# Side-chain swaps in a nanobody against a peptidylprolyl isomerase

The target is a peptidylprolyl isomerase from Zophobas morio.

Target sequence: MIARHGKTLGVYYTGRFLNNRKIFDSCLKGPPFKFRLGCGEVIRGWDQGIADMKAGGSRVLTVPPTQAYGPRGIPGSIPPNSTLVFEIHLKYVK

Starting nanobody binder, numbered sequentially along the chain: QVQLQESGGGLVQPGGSLRLSCAASGSISSGDFVGWYRQAPGKQREPVAISISRRMILYAEPVKGRFTISRDNAQNKVYLQMNSLKPEDTAVYYCWLRPASDLGGSWGQGTQVTVSS

Predicted complex (target, then binder):
């Protein structure tokens, strides 16, 4: 199964800041994180970067701030202008 | 400028639950960043739960599994369900909204949550 626009995906992932490699978010156990690809349910870097993955595959995404949380970030959580690195493990496509 | 008003705070015993509500004066779009922050006496305001899309939610580690953020965009409301409350959850809780357009965020006035015997 291929990750196409409009399909429901389940992923495990780890998200890190590029500059210091610290993890800011992860989903590695239990039910995979579920979302519909290409529908704005997740940051743009995921909608664009996960497309065309095969189920069972893995991909590393380096996501610039313009495709993530932008020049202002999220106060106290994601610093301004953060480039993020995601390890994505695509578990299923439905 | 969007106005935010929190409600639902109060005094609760350890192990109890509260549901905070935040009413926005304007529309909340699915792409807007919405969240809850808290500030305990003598500490900096810190993130608690931030909904960064319809499915991507960041929770602070101390509240994972106990707190749940949700939103009702049709009613312009954001909620925080707080279960299994502990004395260390005592703080003023602030609603936060930042439009996807990046025009600047708005904060509510805060609602006091006190967890005490």
């Amino acid at each position: 199964m291929i990750a196409r626009h409009g399909k429901t995906l389940g992923v495990y992932y780890t998200g890190r800041f590029l500059n210091n490699r610290k993890i800011f978010d992860s989903c590695l156990k239990g039910p995979p994180f579920k979302f519909r690809l290409g529908c704005g349910e997740v940051i743009r870097g995921w909608d664009q970067g996960i497309a065309d993955m095969k189920a069972g595959g893995s991909r590393v995404l380096t996501v610039p701030p313009t495709q993530a949380y932008g020049p202002r970030g999220i106060p106290g959580s994601i610093p301004p202008n953060s480039t993020l690195v995601f390890e994505i493990h695509l578990k299923y496509v439905k | 400028q969007v106005q935010l008003q929190e409600s639902g705070g109060g005094l609760v015993q350890p192990g109890g639950s509260l549901r905070l509500s935040c009413a926005a004066s304007g529309s909340i779009s699915s792409g807007d960043f919405v969240g809850w922050y808290r500030q305990a006496p003598g500490k900096q305001r810190e993130p608690v739960a931030i909904s960064i899309s319809r499915r991507m939610i960041l929770y602070a580690e101390p509240v994972k599994g106990r707190f749940t953020i949700s939103r009702d965009n049709a009613q312009n409301k954001v909620y925080l369900q707080m279960n299994s409350l502990k004395p260390e959850d005592t703080a003023v809780y602030y609603c936060w909204l930042r439009p996807a357009s990046d025009l600047g965020g708005s904060w509510g006035q805060g609602t006091q949550v006190t967890v005490s015997s």

All structures and binding changes here are computed predictions, and none is confirmed by measurement.

## 1. R55W

Does R55W reduce binding to the target? Yes, it is predicted to reduce it sharply.

In the parent, the best design so far, the binder's Arg55 in CDR2 lies against the target's Phe33 and Phe35 and forms a salt bridge with its Glu41. Arginine suits this mixed site, offering a long stem to the rings and a positive tip to the acid. Tryptophan is bulky and neutral, so lost charge and poor fit are plausible causes, though the variant cannot be placed reliably on the target. Arg55 stays.

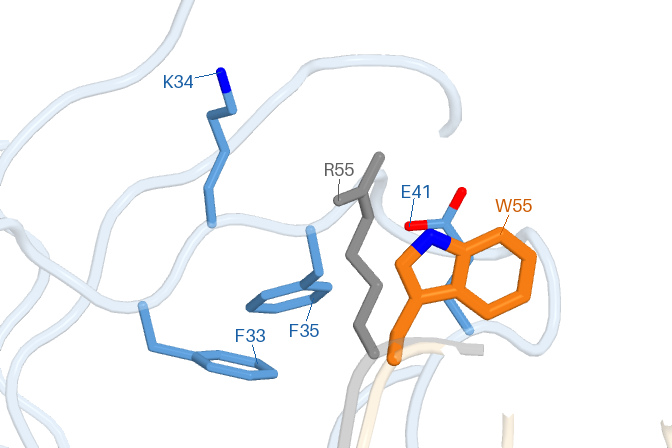
R55W near the target's Phe33, Phe35 and Glu41, with the old side chain in gray, the new one in orange and target residues in blue. These views use one predicted model apiece and draw its polar contacts as dashes; the text follows the consensus of the predictions, so the two can differ.

## 2. I50N

Could I50N weaken the interaction with the target? Yes, the prediction is that it weakens it.

The binder's Ile50, in CDR2, rests against Ile74 in a target loop. Asparagine puts a polar amide in place of hydrocarbon, probably a poor match for that nonpolar partner. Its actual contacts are uncertain, and the parent stands.

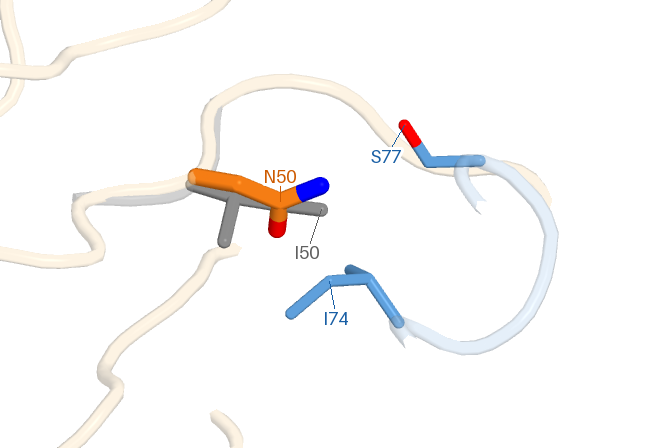
I50N near the target's Ile74 and Ser77, with the variant laid onto the parent's pose.

## 3. M56Y+L58P

Does M56Y+L58P leave binding intact? No, modelled binding is severely impaired.

In CDR2, the binder's Met56 reaches a hydrophobic cluster of target residues: Phe33, Val42, Ile43 and the helical Trp46. Its neighbour Leu58 meets the target's Asp25 and Ile78. A rigid tyrosine ring may not fit where methionine can bend, and proline may distort the backbone. With two swaps and no dependable structure, the blame cannot be divided. Neither is kept.

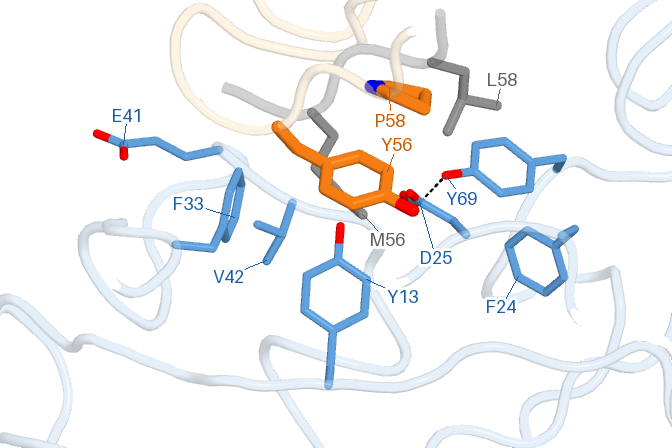
M56Y+L58P among target residues including Phe24, Asp25, Phe33, Val42 and Tyr69.

## 4. R55W+D102Y

Does the R55W+D102Y variant gain or lose affinity for the target? It is expected to lose affinity.

The parent has salt bridges from Arg55 to the target's Glu41 and from Asp102, in CDR3, to the target's Arg72. Neutral aromatics can form neither. The loss is smaller than with R55W alone, but neither variant yields a trustworthy complex to explain why. The parent is retained.

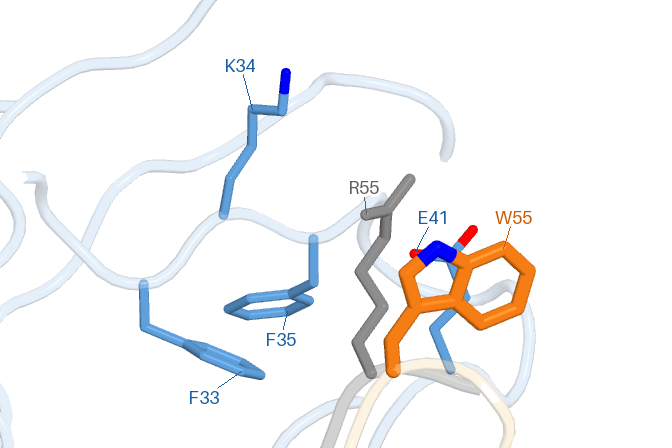
The R55W swap of this pair, near the target's Phe33, Phe35 and Glu41.

## 5. I52F+R98N

If I52F+R98N went into the binder, would the complex be more or less stable? Less stable, by prediction.

The binder's Ile52, in CDR2, touches the target's Tyr69. Its Arg98, in CDR3, lies along the target's Arg72 and hydrogen-bonds to the backbone of Gly73. Phenylalanine might crowd the first site, while asparagine might be too short for the second. The variant's placement is unresolved and either swap could be responsible, so both are dropped.

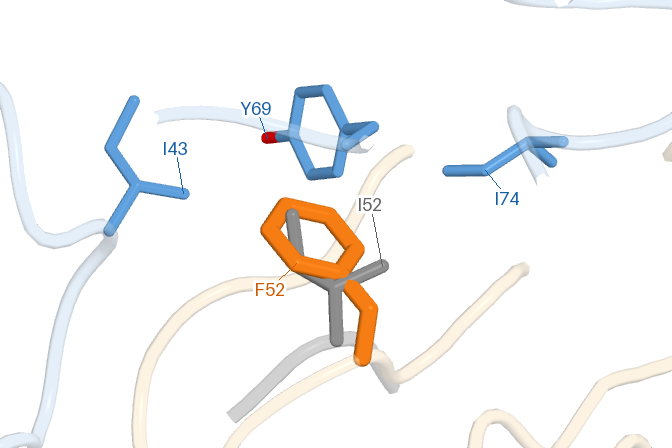
The I52F swap near the target's Ile43, Tyr69 and Ile74.

## 6. L58K+D102E

Does L58K+D102E reduce binding to the target? Yes, computed binding falls.

Lysine at binder position 58 could in principle pair with the target's Asp25, but it would also bring a charge near Ile78, which leucine covers with hydrocarbon. Glutamate at 102 keeps the negative charge that pairs with the target's Arg72, one carbon farther out. No reliable arrangement emerges to show which swap matters, and the parent remains.

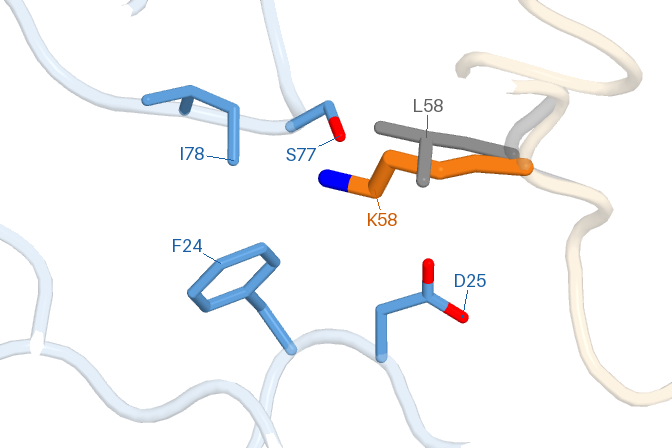
The L58K swap near the target's Phe24, Asp25 and Ile78, with the variant laid onto the parent's pose.

## 7. S53T

Could S53T weaken the interaction with the target? Unlikely; it is predicted to strengthen it greatly.

The binder's Ser53, in CDR2, leans on the target's Glu41 and hydrogen-bonds to its backbone. Threonine keeps that bond and packs against the target's Val42 and Ile43 instead. Its extra methyl group probably fills nonpolar space that serine leaves open, outweighing the contact that the binder's Arg55 loses with the target's Phe35. This variant becomes the parent.

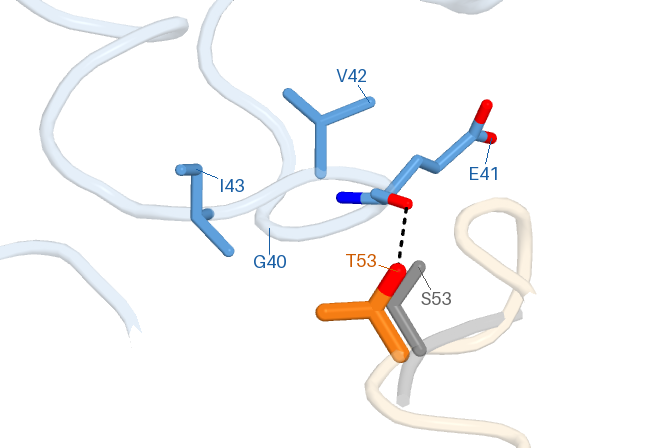
S53T beside the target's Gly40, Glu41, Val42 and Ile43.

## 8. D102K+L103I

Does D102K+L103I leave binding intact? No, it is expected to impair binding heavily.

In the current parent, the backbone of Asp102 hydrogen-bonds to the target's Arg72, which the binder's Leu103 only grazes. Ile103 makes fuller contact with that arginine, but Lys102 has no lasting hold on the target. Putting a positive charge near Arg72 is a plausible cost, although the swaps are not separated. Neither carries forward.

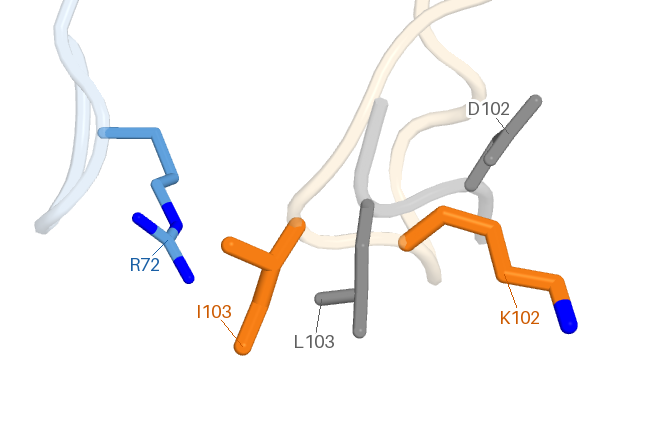
D102K+L103I beside the target's Arg72.

## 9. F33Y+D102R

Does the F33Y+D102R variant gain or lose affinity? It loses affinity in the model.

The binder's Phe33, in CDR1, touches the target's Tyr69 and Ile74, whereas tyrosine keeps only Ile74. Arg102 preserves the backbone bond to the target's Arg72 but reverses the charge beside it. The binder's Thr53 also loses the target's Ile43.

There are gains: the binder's Lys64 forms a salt bridge with the target's Asp25, and its Pro99 and Leu103 engage Arg72. These apparently fail to offset the poorer packing or the added positive charge, and the parent is unchanged.

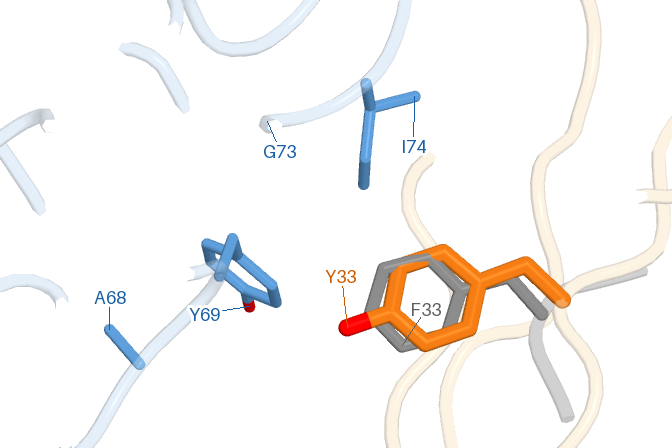
The F33Y swap near the target's Ala68, Tyr69, Gly73 and Ile74.

## 10. I50M

If I50M went into the binder, would the complex be more or less stable? Much less stable, according to the prediction.

Both Ile50 and Met50 lie against the target's Ile74, so the contacts do not explain the drop. Taken with I50N, it suggests that this position needs isoleucine's compact, branched shape as well as its nonpolar character. Ile50 stays.

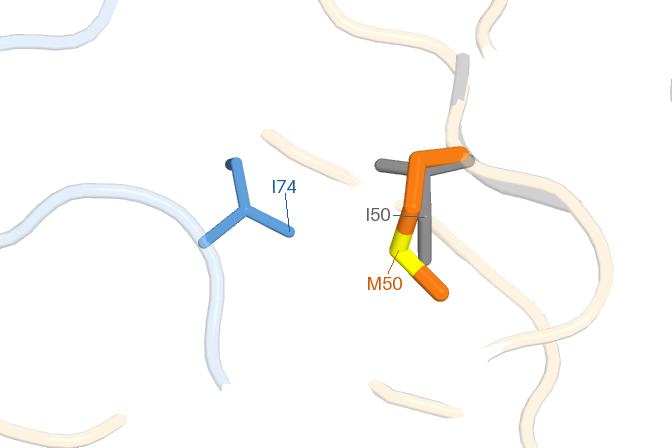
I50M beside the target's Ile74.

## 11. I52V+L103G

Does I52V+L103G reduce binding to the target? No, it is predicted to increase it.

In this parent, the binder's Ile52 touches the target's Tyr69 and Ile74, and the shorter valine keeps only Tyr69. In CDR3, Leu103 hardly reaches the target's Arg72, while Gly103 makes a backbone hydrogen bond to it. Glycine's flexibility may let the loop turn toward the arginine, but the gain can be credited only to the pair. Both swaps enter the parent.

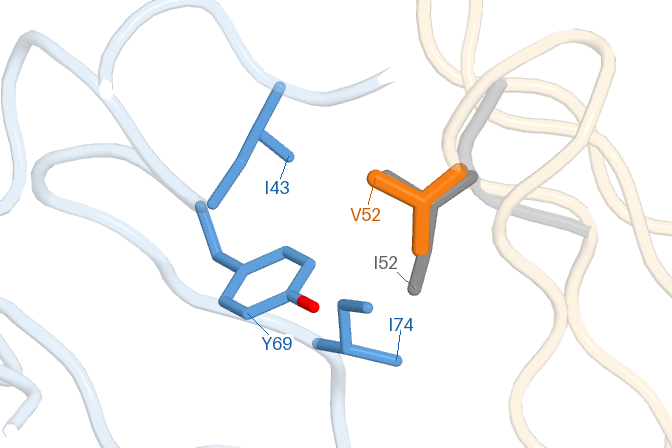
The I52V swap near the target's Ile43, Tyr69 and Ile74.

## 12. F33Y+L58A

Could F33Y+L58A weaken the interaction with the target? Yes, it likely weakens it a great deal, as modelled.

The binder's Leu58 now spans the target's Phe24, Asp25 and Ile78, and alanine keeps none of these contacts. Tyr33 adds the target's Tyr69 to its Ile74 contact, the reverse of its behaviour in variant 9. Elsewhere, the binder's Arg54 gains a salt bridge to the target's Glu41 and its Arg98 moves away from the like charge of Arg72, but Thr53 loses Ile43 and Asp102 loses its backbone bond to Arg72.

The missing leucine bulk is the most apparent cause, though tyrosine may contribute. Both swaps are discarded.

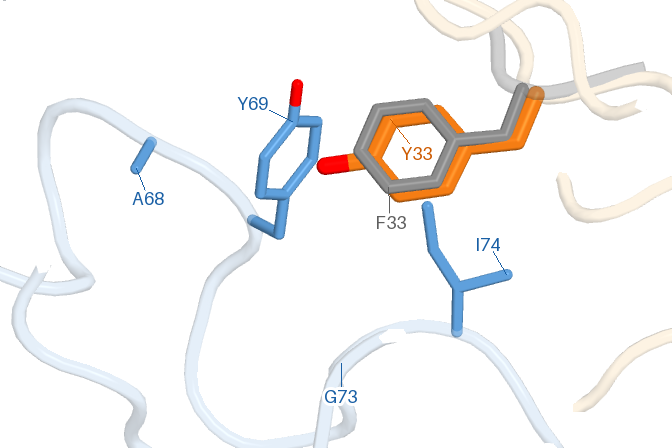
The F33Y swap of this pair, near the target's Ala68, Tyr69, Gly73 and Ile74.

## 13. I57K+G105D

Does I57K+G105D leave binding intact? Yes, and it improves predicted binding.

Binder position 57, in CDR2, only brushes the target's Asp25 as either isoleucine or lysine. In CDR3, Gly105 has no persistent contact, and Asp105 just skims the target's Arg72 and Pro75. Each new charge thus lies near an opposite one, which may help at a distance.

The clearer changes are indirect: the binder's Arg54 gains a salt bridge to the target's Glu41 and its Leu58 reaches Tyr69, while Asp102 gives up its backbone bond to Arg72. Neither swap is tested alone, and both join the parent.

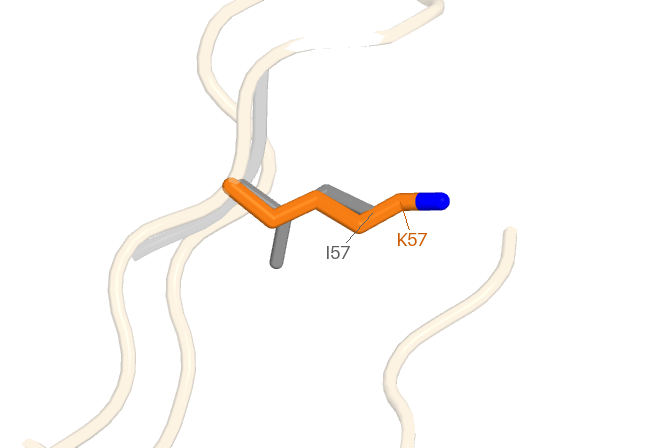
The I57K swap, with no target residue close enough to be drawn.

## 14. A100D

Does the A100D variant gain or lose affinity? Neither; computed affinity is about the same.

Binder position 100, in CDR3, makes no sustained contact with the target as alanine or as aspartate. The new charge presumably faces solvent, with no partner to reward it. The parent keeps Ala100.

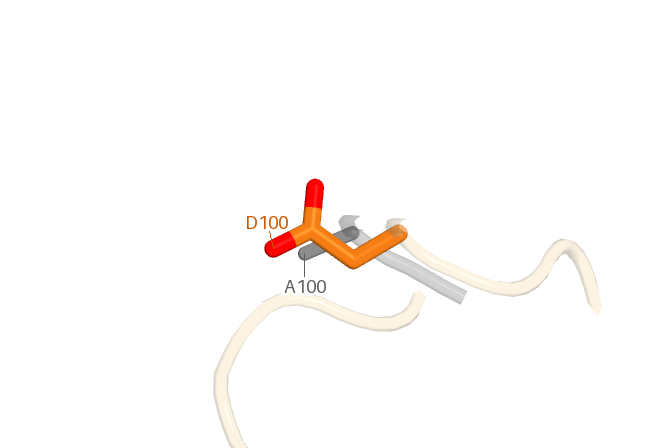
A100D, with no target residue near enough to appear.

## 15. S101E

If S101E went into the binder, would the complex be more or less stable? It is predicted to be about equally stable.

The binder's Ser101, in CDR3, sits at the fringe of the target's Arg72, and so does glutamate. No salt bridge forms, which suggests that a nearby opposite charge is not sufficient by itself. Ser101 is kept.

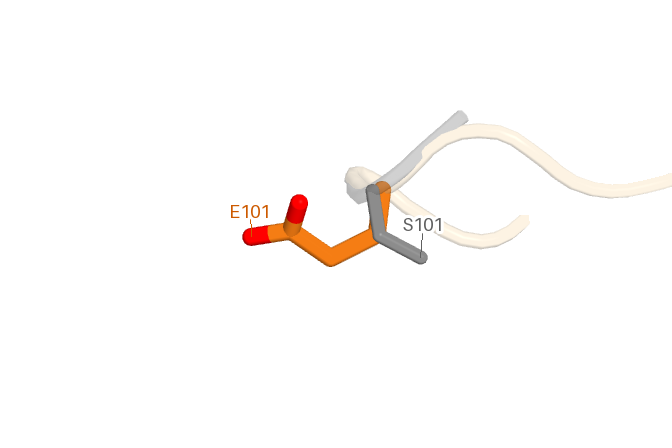
S101E, with no target residue within drawing range.

## 16. M56V

Does M56V reduce binding to the target? Yes, it is expected to reduce it.

The parent's Met56 touches the target's Val42, Ile43 and Trp46, while valine reaches only Val42. Neighbouring contacts go too: the binder's Thr53, Arg54 and Leu58 stop packing against the target's Ile43, Glu41 and Tyr69, respectively. Methionine's length and flexibility probably let it fill this site and help seat CDR2, which would also fit the loss with M56Y+L58P. Met56 stays.

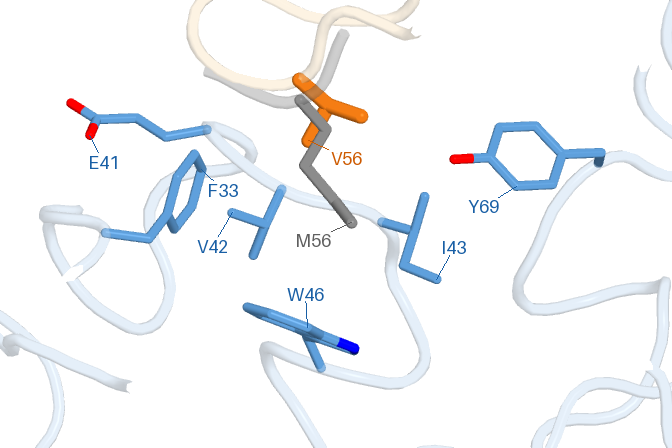
M56V among the target's Phe33, Glu41, Val42, Ile43, Trp46 and Tyr69.

## The best design and what the target favors

The best design is variant 13, carrying I52V+S53T+I57K+L103G+G105D. It is predicted to bind far better than the starting nanobody, with a confidently modelled interface.

Final binder sequence: QVQLQESGGGLVQPGGSLRLSCAASGSISSGDFVGWYRQAPGKQREPVAISVTRRMKLYAEPVKGRFTISRDNAQNKVYLQMNSLKPEDTAVYYCWLRPASDGGDSWGQGTQVTVSS

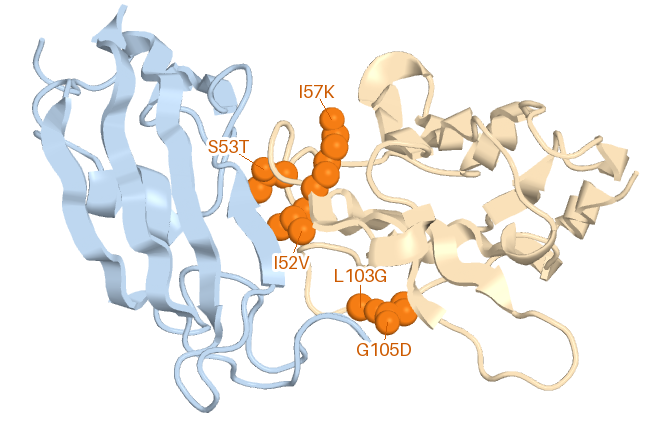
The whole final complex, with the target in pale blue, the binder in pale orange and the side chains that differ from the start as orange spheres.

The predictions favor a closely fitted CDR2. Threonine at 53 bonds to the backbone of the target's Glu41 while packing against Val42 and Ile43, and a long, flexible methionine at 56 reaches Trp46. Arginines at 54 and 55 pair with Glu41. Leucine at 58 covers the target's Phe24, Asp25, Tyr69 and Ile78, while isoleucine at 50 and a small valine at 52 meet Ile74 and Tyr69, respectively.

The target's loop from Arg72 to Ser77 takes nonpolar packing and hydrogen bonds. The binder's Phe33, Tyr37, Pro47 and Trp96 supply packing, its Tyr37 and Arg98 bond to the loop's backbone, and the backbone of its Gly103 bonds to Arg72. Of these, Tyr37, Pro47 and Trp96 are never varied. Lys57 and Asp105 are favored as a pair at the rim, whereas acids at 100 or 101 make little difference.

The predictions argue against tryptophan at 55, asparagine or methionine at 50, and valine at 56. On evidence from paired swaps only, they also discourage aromatics at 52 or 56, tyrosine at 33, asparagine at 98, replacing Leu58, and replacing Asp102, particularly with a positive residue beside the target's Arg72.